# Editing an antibody Fv against a STAS/SEC14 domain protein

The starting design is an antibody Fv modelled against a STAS/SEC14 domain-containing protein from Roseateles.

Target sequence: MTSAWNQHGHFRLTWRGEVLVLCLEGTWNEVAAQRLREEGGRLARAHAGRPWGLLSDTAAWEGATPEALDGIWAFFEDALAHGLVAAATVIPDSFQALIIRPMAARAAAMTNFHGCASVAEAEAWLRSRGLSFGSA

Starting design: VH: EVQLQQSGPELVKPGASVKVSCKASGYTFTSSNIYWVKQSHGKSLEWIGYIRPSDGSASYNQKFKGKATLTVDKSSSTAFMHLNSLTSEDSAVYYCARYSASDDDAKGYWGQGTSVTVSS VL: DIVLTQSPASLAVSLGQRATISCKASQSLTGSFLNYLNWYQQKPGQPPKLLIYAGSYRASAIPARFSGSGSGTDFTLNIHPVQEEDAATYYCQQAYSRTYTFGGGTKLEIK

Here is the predicted structure of the unmutated complex.
């Protein structure tokens, strides 16, 4: 069933070599998170059987409702089930970063996970995990 | 070391405008958002908004839309908050603050505060 | 807007005793596994300082005598044992919505 709520927040998903780059934009509700699970899950399943990495770019992200954060977490769990071996997340510069820190700690207990200050740091860390970003 | 140095106290008349400055040093100015917080005397803190220095885009608490305008000057590494149409309810200490993910402890850096007094 | 009501508005506590500060929210601040509430300390003439985030996690370099607990609409900051440098005003802050509302504050004095 289609949600009664409009989607707030947007994302882009782009493969760069072995790394799925997720760009988050705006303030997210649960509809945006549901869309991420649907589209991100499809891409992860199409890549299953080969190890891959996730880079989350939060430069344009303004936060999420609690339901949206739960949905983003569910996407991460789906990704782990389908070959995700390393994830790097740029920690957003916001009061919500304080809430995201326990999520990051939980993720780090589950896989190779790194919270980063910048996309450049995230890319370098993922390369150090053996992942290639493909052609420039 | 990271510092946020704010402009000095302002005493202004109702209906006037004021521009509070927040000069950043000790880091790459365009790498972090600048946040603004209001604290009325003897009262709590209120989030006003933030500005992204890299592109000048700002986001506001709806309560402060139309009251506050946030800008930056990259060449001087300075953020500004402009308050218009001042009333006595705008009398407060105003803080600028910076959070940086480069710090492992989610620690913020705050300016010393700027007192704005609107007297009739 | 989410309203945060702190109680008491002020309290005076003897050195070494326990200070207990309550923050009640107008709606639940708890997701499926996260609490969207932070605590700050503010000493006179200083900006706020983060003490506790996400309900119960101490910020770096914050002494263990500070602890946060609670869920849903009811959150508590405990300070035990209270020391002289703890004289300050304490604020809770919700991070559930983008308004990031603060509580009205609780002033702690040392007897």
């Amino acid at each position: 069933m289609t949600s009664a709520w409009n989607q707030h927040g947007h994302f882009r998903l782009t493969w760069r070599g072995e790394v799925l780059v997720l760009c988050l934009e705006g303030t997210w509700n649960e509809v945006a998170a549901q869309r991420l699970r649907e589209e991100g899950g499809r891409l992860a399943r199409a890549h299953a059987g080969r190890p891959w990495g996730l880079l989350s770019d939060t430069a344009a992200w303004e936060g999420a409702t609690p339901e949206a954060l739960d949905g983003i977490w569910a996407f991460f769990e789906d990704a782990l089930a389908h070959g995700l071996v390393a994830a790097a997340t740029v920690i957003p510069d916001s009061f919500q970063a304080l809430i995201i820190r326990p999520m990051a700690a939980r993720a780090a207990a589950m896989t190779n996970f790194h919270g980063c200050a910048s996309v450049a740091e995230a890319e370098a860390w993922l390369r150090s995990r053996g992942l290639s970003f493909g052609s420039a | 070391e990271v510092q946020l140095q704010q402009s000095g106290p302002e005493l202004v008349k109702p209906g006037a405008s004021v521009k509070v400055s927040c000069k950043a040093s000790g880091y790459t100015f365009t790498s972090s958002n600048i946040y603004w917080v209001k604290q009325s005397h003897g009262k709590s803190l209120e989030w006003i908004g933030y500005i992204r220095p890299s592109d000048g885009s700002a986001s506001y608490n709806q309560k402060f839309k139309g009251k506050a305008t946030l800008t930056v000057d990259k060449s001087s590494s300075t953020a500004f908050m402009h308050l218009n149409s001042l009333t006595s309810e705008d009398s407060a200490v105003y803080y600028c603050a910076r959070y940086s993910a480069s710090d492992d402890d989610a620690k913020g850096y705050w300016g010393q505060g700027t007192s704005v007094t609107v007297s009739s | 807007d989410i309203v945060l009501t702190q109680s008491p508005a002020s309290l005076a506590v003897s050195l070494g005793q326990r200070a207990t500060i309550s923050c009640k929210a107008s709606q639940s601040l708890t997701g499926s596994f996260l609490n969207y509430l932070n605590w700050y300390q503010q000493k006179p003439g200083q900006p706020p300082k983060l003490l506790i985030y996400a309900g119960s996690y101490r910020a770096s370099a914050i002494p263990a005598r500070f602890s946060g607990s609670g869920s849903g609409t009811d959150f508590t900051l405990n300070i035990h044992p209270v020391q002289e440098e703890d004289a300050a005003t304490y604020y809770c802050q919700q991070a559930y919505s983008r308004t990031y509302t603060f509580g009205g504050g609780t002033k702690l004095e040392i007897k």

Residues are numbered sequentially along each chain, not by an antibody scheme. The heavy chain meets the target loop at D93 and S94, while the light chain lies across helical surfaces around target P66, D70, I99 and P102. Target F95 sits between the two chains, touching heavy-chain Y99 and light-chain Y100, among others.

All structures and binding changes here come from computation, not experiment. Each candidate is compared with the reference, the best design so far.

## Heavy-chain Y35R

Heavy-chain Y35R, in CDR-H1, ranks far worse and is dropped. The tyrosine rests against target D93 and S94 and hydrogen-bonds to their backbone. The arginine candidate cannot be placed reliably, so its contacts are unknown, but a flexible, charged side chain may be a poor substitute for the ring.

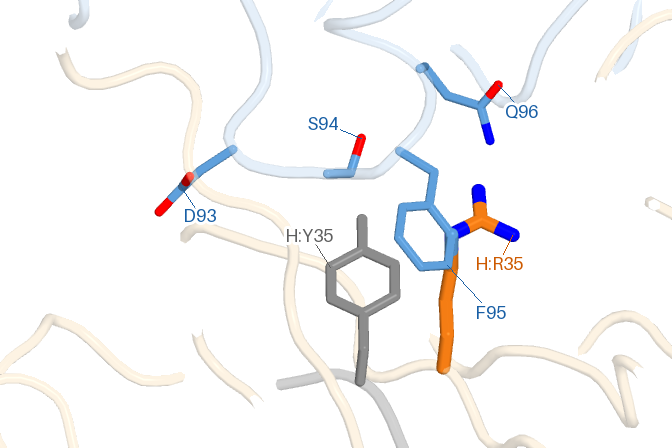
Heavy-chain Y35R, with the old side chain gray, the new one orange and target D93, S94, F95 and Q96 blue. In every panel, a dashed line is a polar contact in that particular model; the text goes by what most predictions agree on, which may be fewer bonds.

## Heavy-chain N33V

Heavy-chain N33V, also in CDR-H1, is expected to enhance affinity and becomes the reference. Asparagine only grazes target D93, whereas valine forms a backbone-to-backbone hydrogen bond with it and leans on target S94. Heavy-chain Y35 shifts a hydrogen bond from the backbone of target S94 to that of F95, suggesting that the loop settles differently.

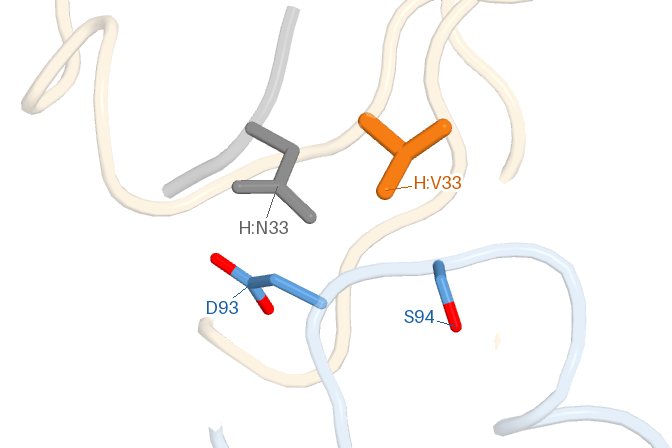
Heavy-chain N33V beside target D93 and S94.

## Light-chain L34I

The predicted effect of light-chain L34I, in CDR-L1, is neutral, so leucine stays. Both isomers touch target M103, and isoleucine exchanges target P102 for I99, apparently an even trade of hydrophobic contacts.

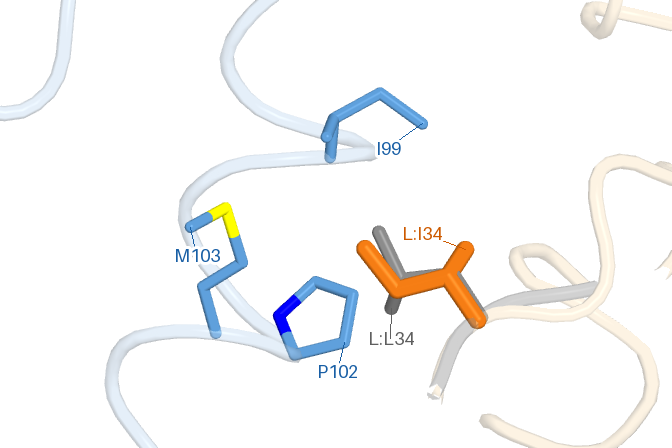
Light-chain L34I with target I99, P102 and M103.

## Heavy-chain D105T

Heavy-chain D105T, in CDR-H3, ranks better and is carried forward. Both residues merely brush target R101, so the contacts do not explain the gain.

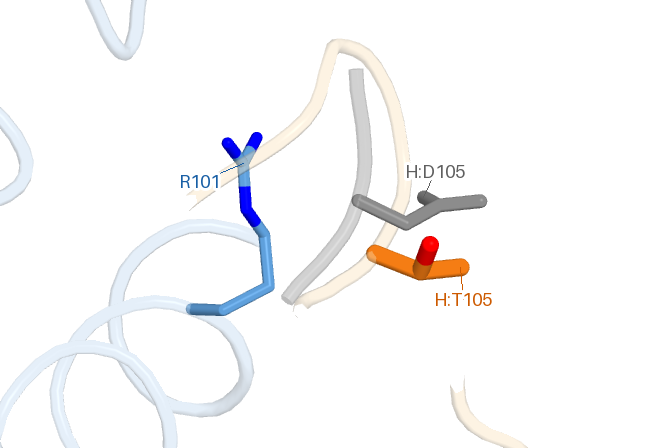
Heavy-chain D105T near target R101.

## Heavy-chain Y35M

Heavy-chain Y35M is expected to reduce affinity greatly and is set aside. Methionine still lies against target S94 and F95 but loses tyrosine's hydrogen bond to the F95 backbone. Some packing appears elsewhere, while salt bridges from heavy-chain R52 to target E62 and heavy-chain R98 to target D93 disappear. The tyrosine may help hold this polar network in register.

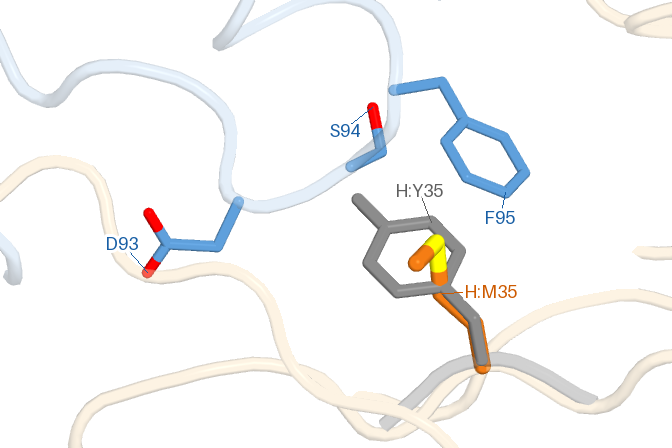
Heavy-chain Y35M with target D93, S94 and F95, the old binder overlaid on the new pose.

## Light-chain Y100L

For light-chain Y100L, in CDR-L3, the predicted effect is strongly negative, and tyrosine remains. Either residue touches target F95, but leucine probably fits that ring less well than another aromatic does. The backbone hydrogen bond between heavy-chain Y99 and target S94 is also lost, so the disturbance reaches the other chain.

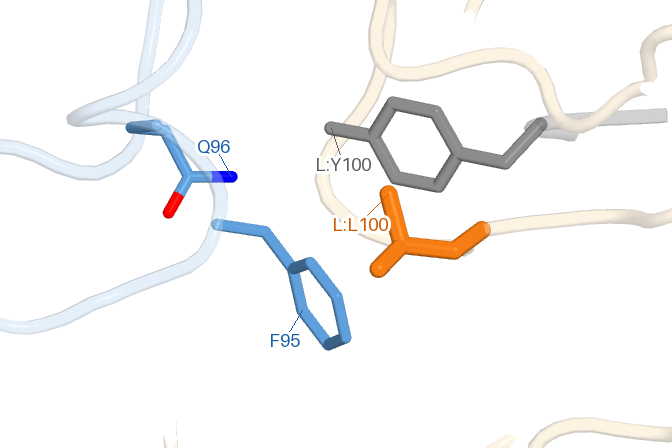
Light-chain Y100L beside target F95 and Q96.

## Heavy-chain S100T

Heavy-chain S100T, in CDR-H3, has a positive predicted effect and joins the reference. Both residues hydrogen-bond to target D93, while the backbone of heavy-chain A101 loses its bond to that aspartate. The contacts offer no clear cause, though threonine's branched side chain might steady the loop.

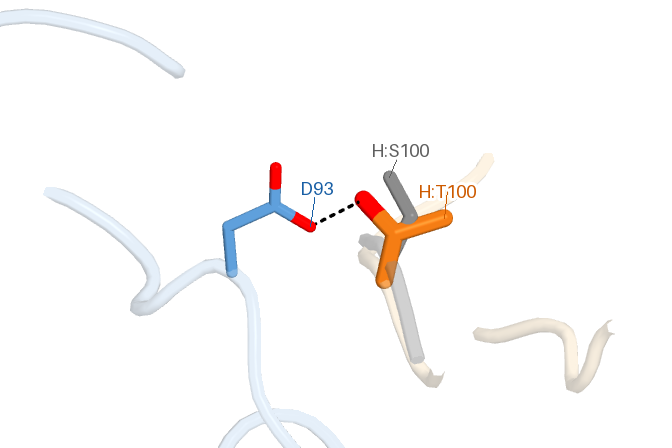
Heavy-chain S100T next to target D93.

## Light-chain Y36D

With light-chain Y36D, in CDR-L1, the candidate ranks much worse and is discarded. Tyrosine covers a hydrophobic patch formed by target P66, L69 and I99. No dependable arrangement emerges with aspartate, plausibly because it is too short to cover the patch and its charge is costly to bury.

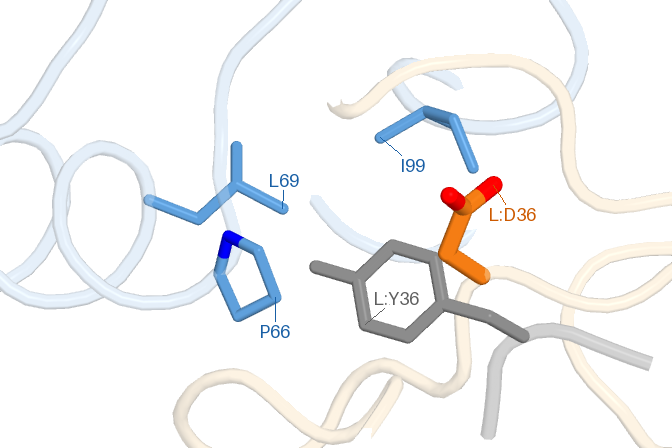
Light-chain Y36D with target P66, L69 and I99.

## Heavy-chain V33D

Heavy-chain V33D ranks about level with the reference, which keeps valine. Aspartate gives up the backbone hydrogen bond to target D93 and the packing against S94, only skimming both. Meanwhile, heavy-chain A101 regains its bond to target D93, and heavy-chain T100 trades its own for packing. These shifts may compensate, and they caution against treating valine's contacts as essential.

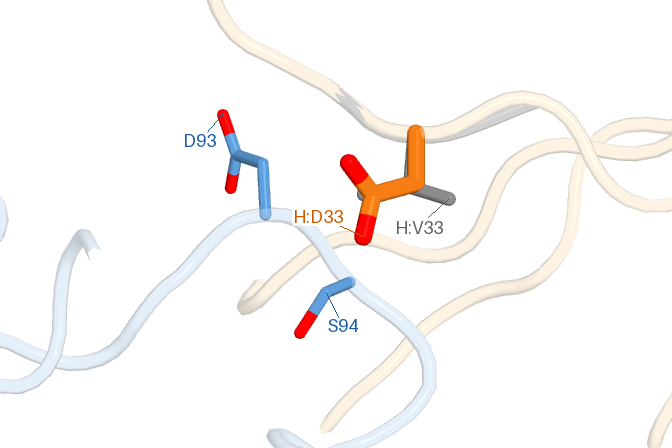
Heavy-chain V33D beside target D93 and S94.

## Heavy-chain Y99S

Heavy-chain Y99S, in CDR-H3, is expected to reduce affinity sharply and is not kept. Tyrosine nestles against target S94, F95 and L98 and makes a backbone-to-backbone hydrogen bond with S94. The serine candidate's placement is uncertain. Since serine could in principle make the same bond, the missing ring is the likelier cause.

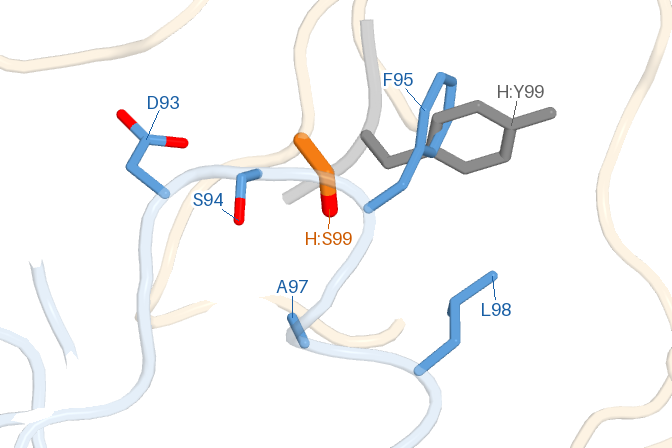
Heavy-chain Y99S with target D93, S94, F95, A97 and L98.

## Heavy-chain D55T

Heavy-chain D55T, in CDR-H2, is expected to leave affinity about unchanged, and the reference stands. Neither residue holds a lasting contact with the target. Heavy-chain Y50 gains packing against target E62, without evident benefit.

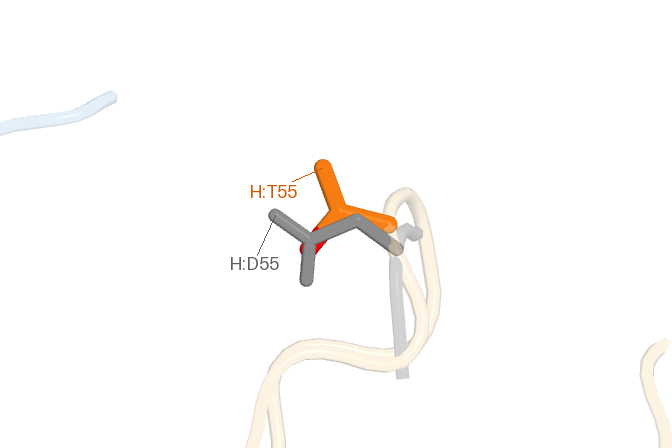
Heavy-chain D55T, with no target residue close enough to draw.

## Heavy-chain D103W

The predicted effect of heavy-chain D103W, in CDR-H3, is large and negative, so aspartate is retained. Its backbone hydrogen-bonds to target R101, whereas tryptophan lies against target G115. Heavy-chain S102 picks up a bond to target R101, but light-chain Y53 loses its packing there. The bulky ring may rearrange the loop unfavorably, and losing a negative charge near the arginine could also matter.

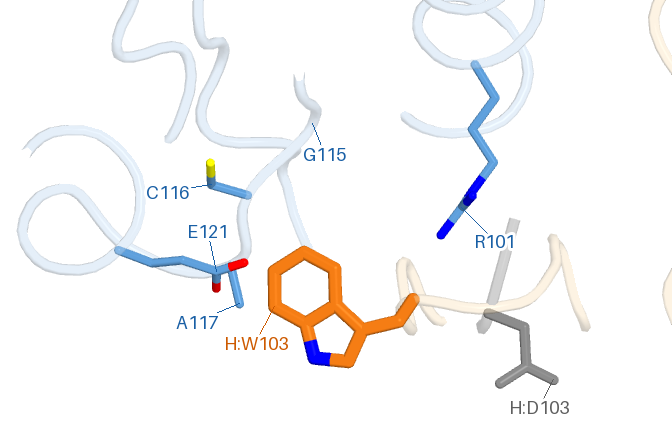
Heavy-chain D103W with target R101, G115, C116, A117 and E121.

## Heavy-chain Y35M, revisited

On a reference that now includes heavy-chain S100T, heavy-chain Y35M again ranks far worse and is dropped. Methionine touches target S94 and F95 but lacks the bond to the F95 backbone. Heavy-chain S32 and V33 lose their bonds to the backbone of target D93, and the salt bridge from heavy-chain R52 to target E62 breaks again. This supports the inference that tyrosine organizes its neighbors.

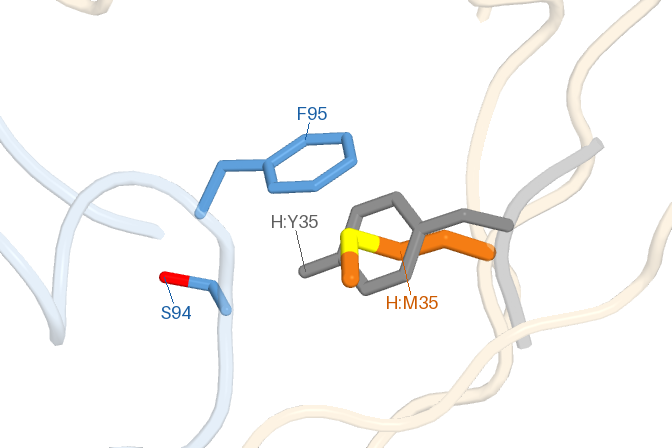
Heavy-chain Y35M beside target S94 and F95.

## Light-chain S32D

Light-chain S32D, in CDR-L1, ranks about the same, and serine stays. The bond from its backbone to target D70 survives, while serine's side-chain hydrogen bond gives way to packing and a close approach of like charges. The preserved backbone bond may be why this is tolerated.

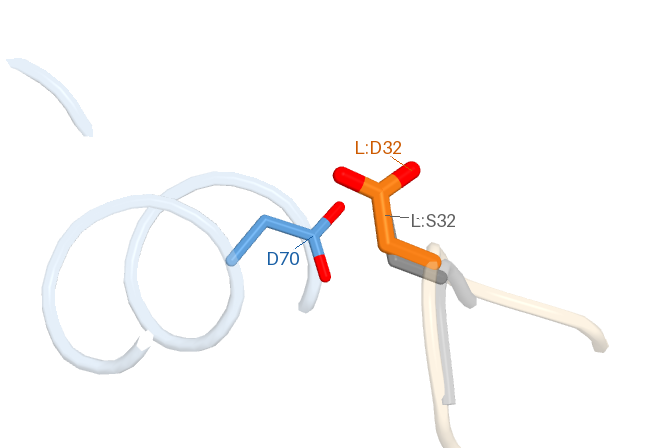
Light-chain S32D next to target D70.

## The final design: heavy-chain N33V, S100T and D105T

The best design carries these three edits and ranks far better than the start, with a confidently predicted interface.

Final design: VH: EVQLQQSGPELVKPGASVKVSCKASGYTFTSSVIYWVKQSHGKSLEWIGYIRPSDGSASYNQKFKGKATLTVDKSSSTAFMHLNSLTSEDSAVYYCARYTASDDTAKGYWGQGTSVTVSS VL: DIVLTQSPASLAVSLGQRATISCKASQSLTGSFLNYLNWYQQKPGQPPKLLIYAGSYRASAIPARFSGSGSGTDFTLNIHPVQEEDAATYYCQQAYSRTYTFGGGTKLEIK

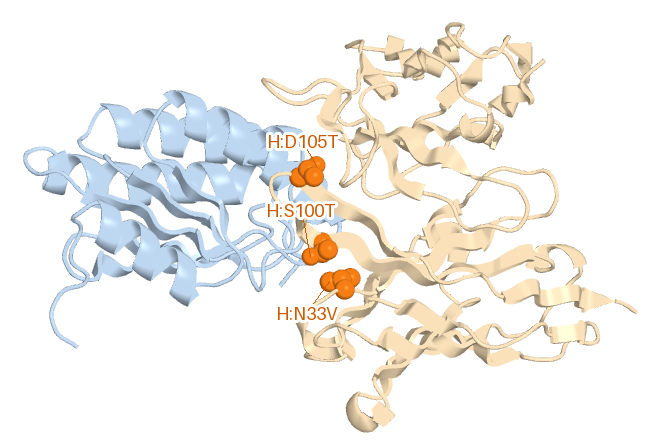
The final complex, with the target pale blue, the binder pale orange and the edited side chains as orange spheres.

## What this target wants from a binder

The predictions favor aromatic side chains around target F95, namely heavy-chain Y35 and Y99 and light-chain Y100, with Y35 also bonding to the target backbone. They likewise favor light-chain Y36 over target P66, L69 and I99. Every tested replacement of these tyrosines is expected to reduce affinity greatly, although no other aromatic is tried.

Around this core, the modelled interface pairs heavy-chain R52 and R98 with target E62 and D93, respectively. The predicted gains come from small, branched heavy-chain residues: V33 and T100 by target D93, and T105 by target R101, though aspartate does about as well at position 33. Light-chain positions 32 and 34 and heavy-chain position 55 tolerate the edits tried. Overall, the predictions favor modest changes beside the core, and avoiding both the loss of its tyrosines and a bulky residue at heavy-chain position 103.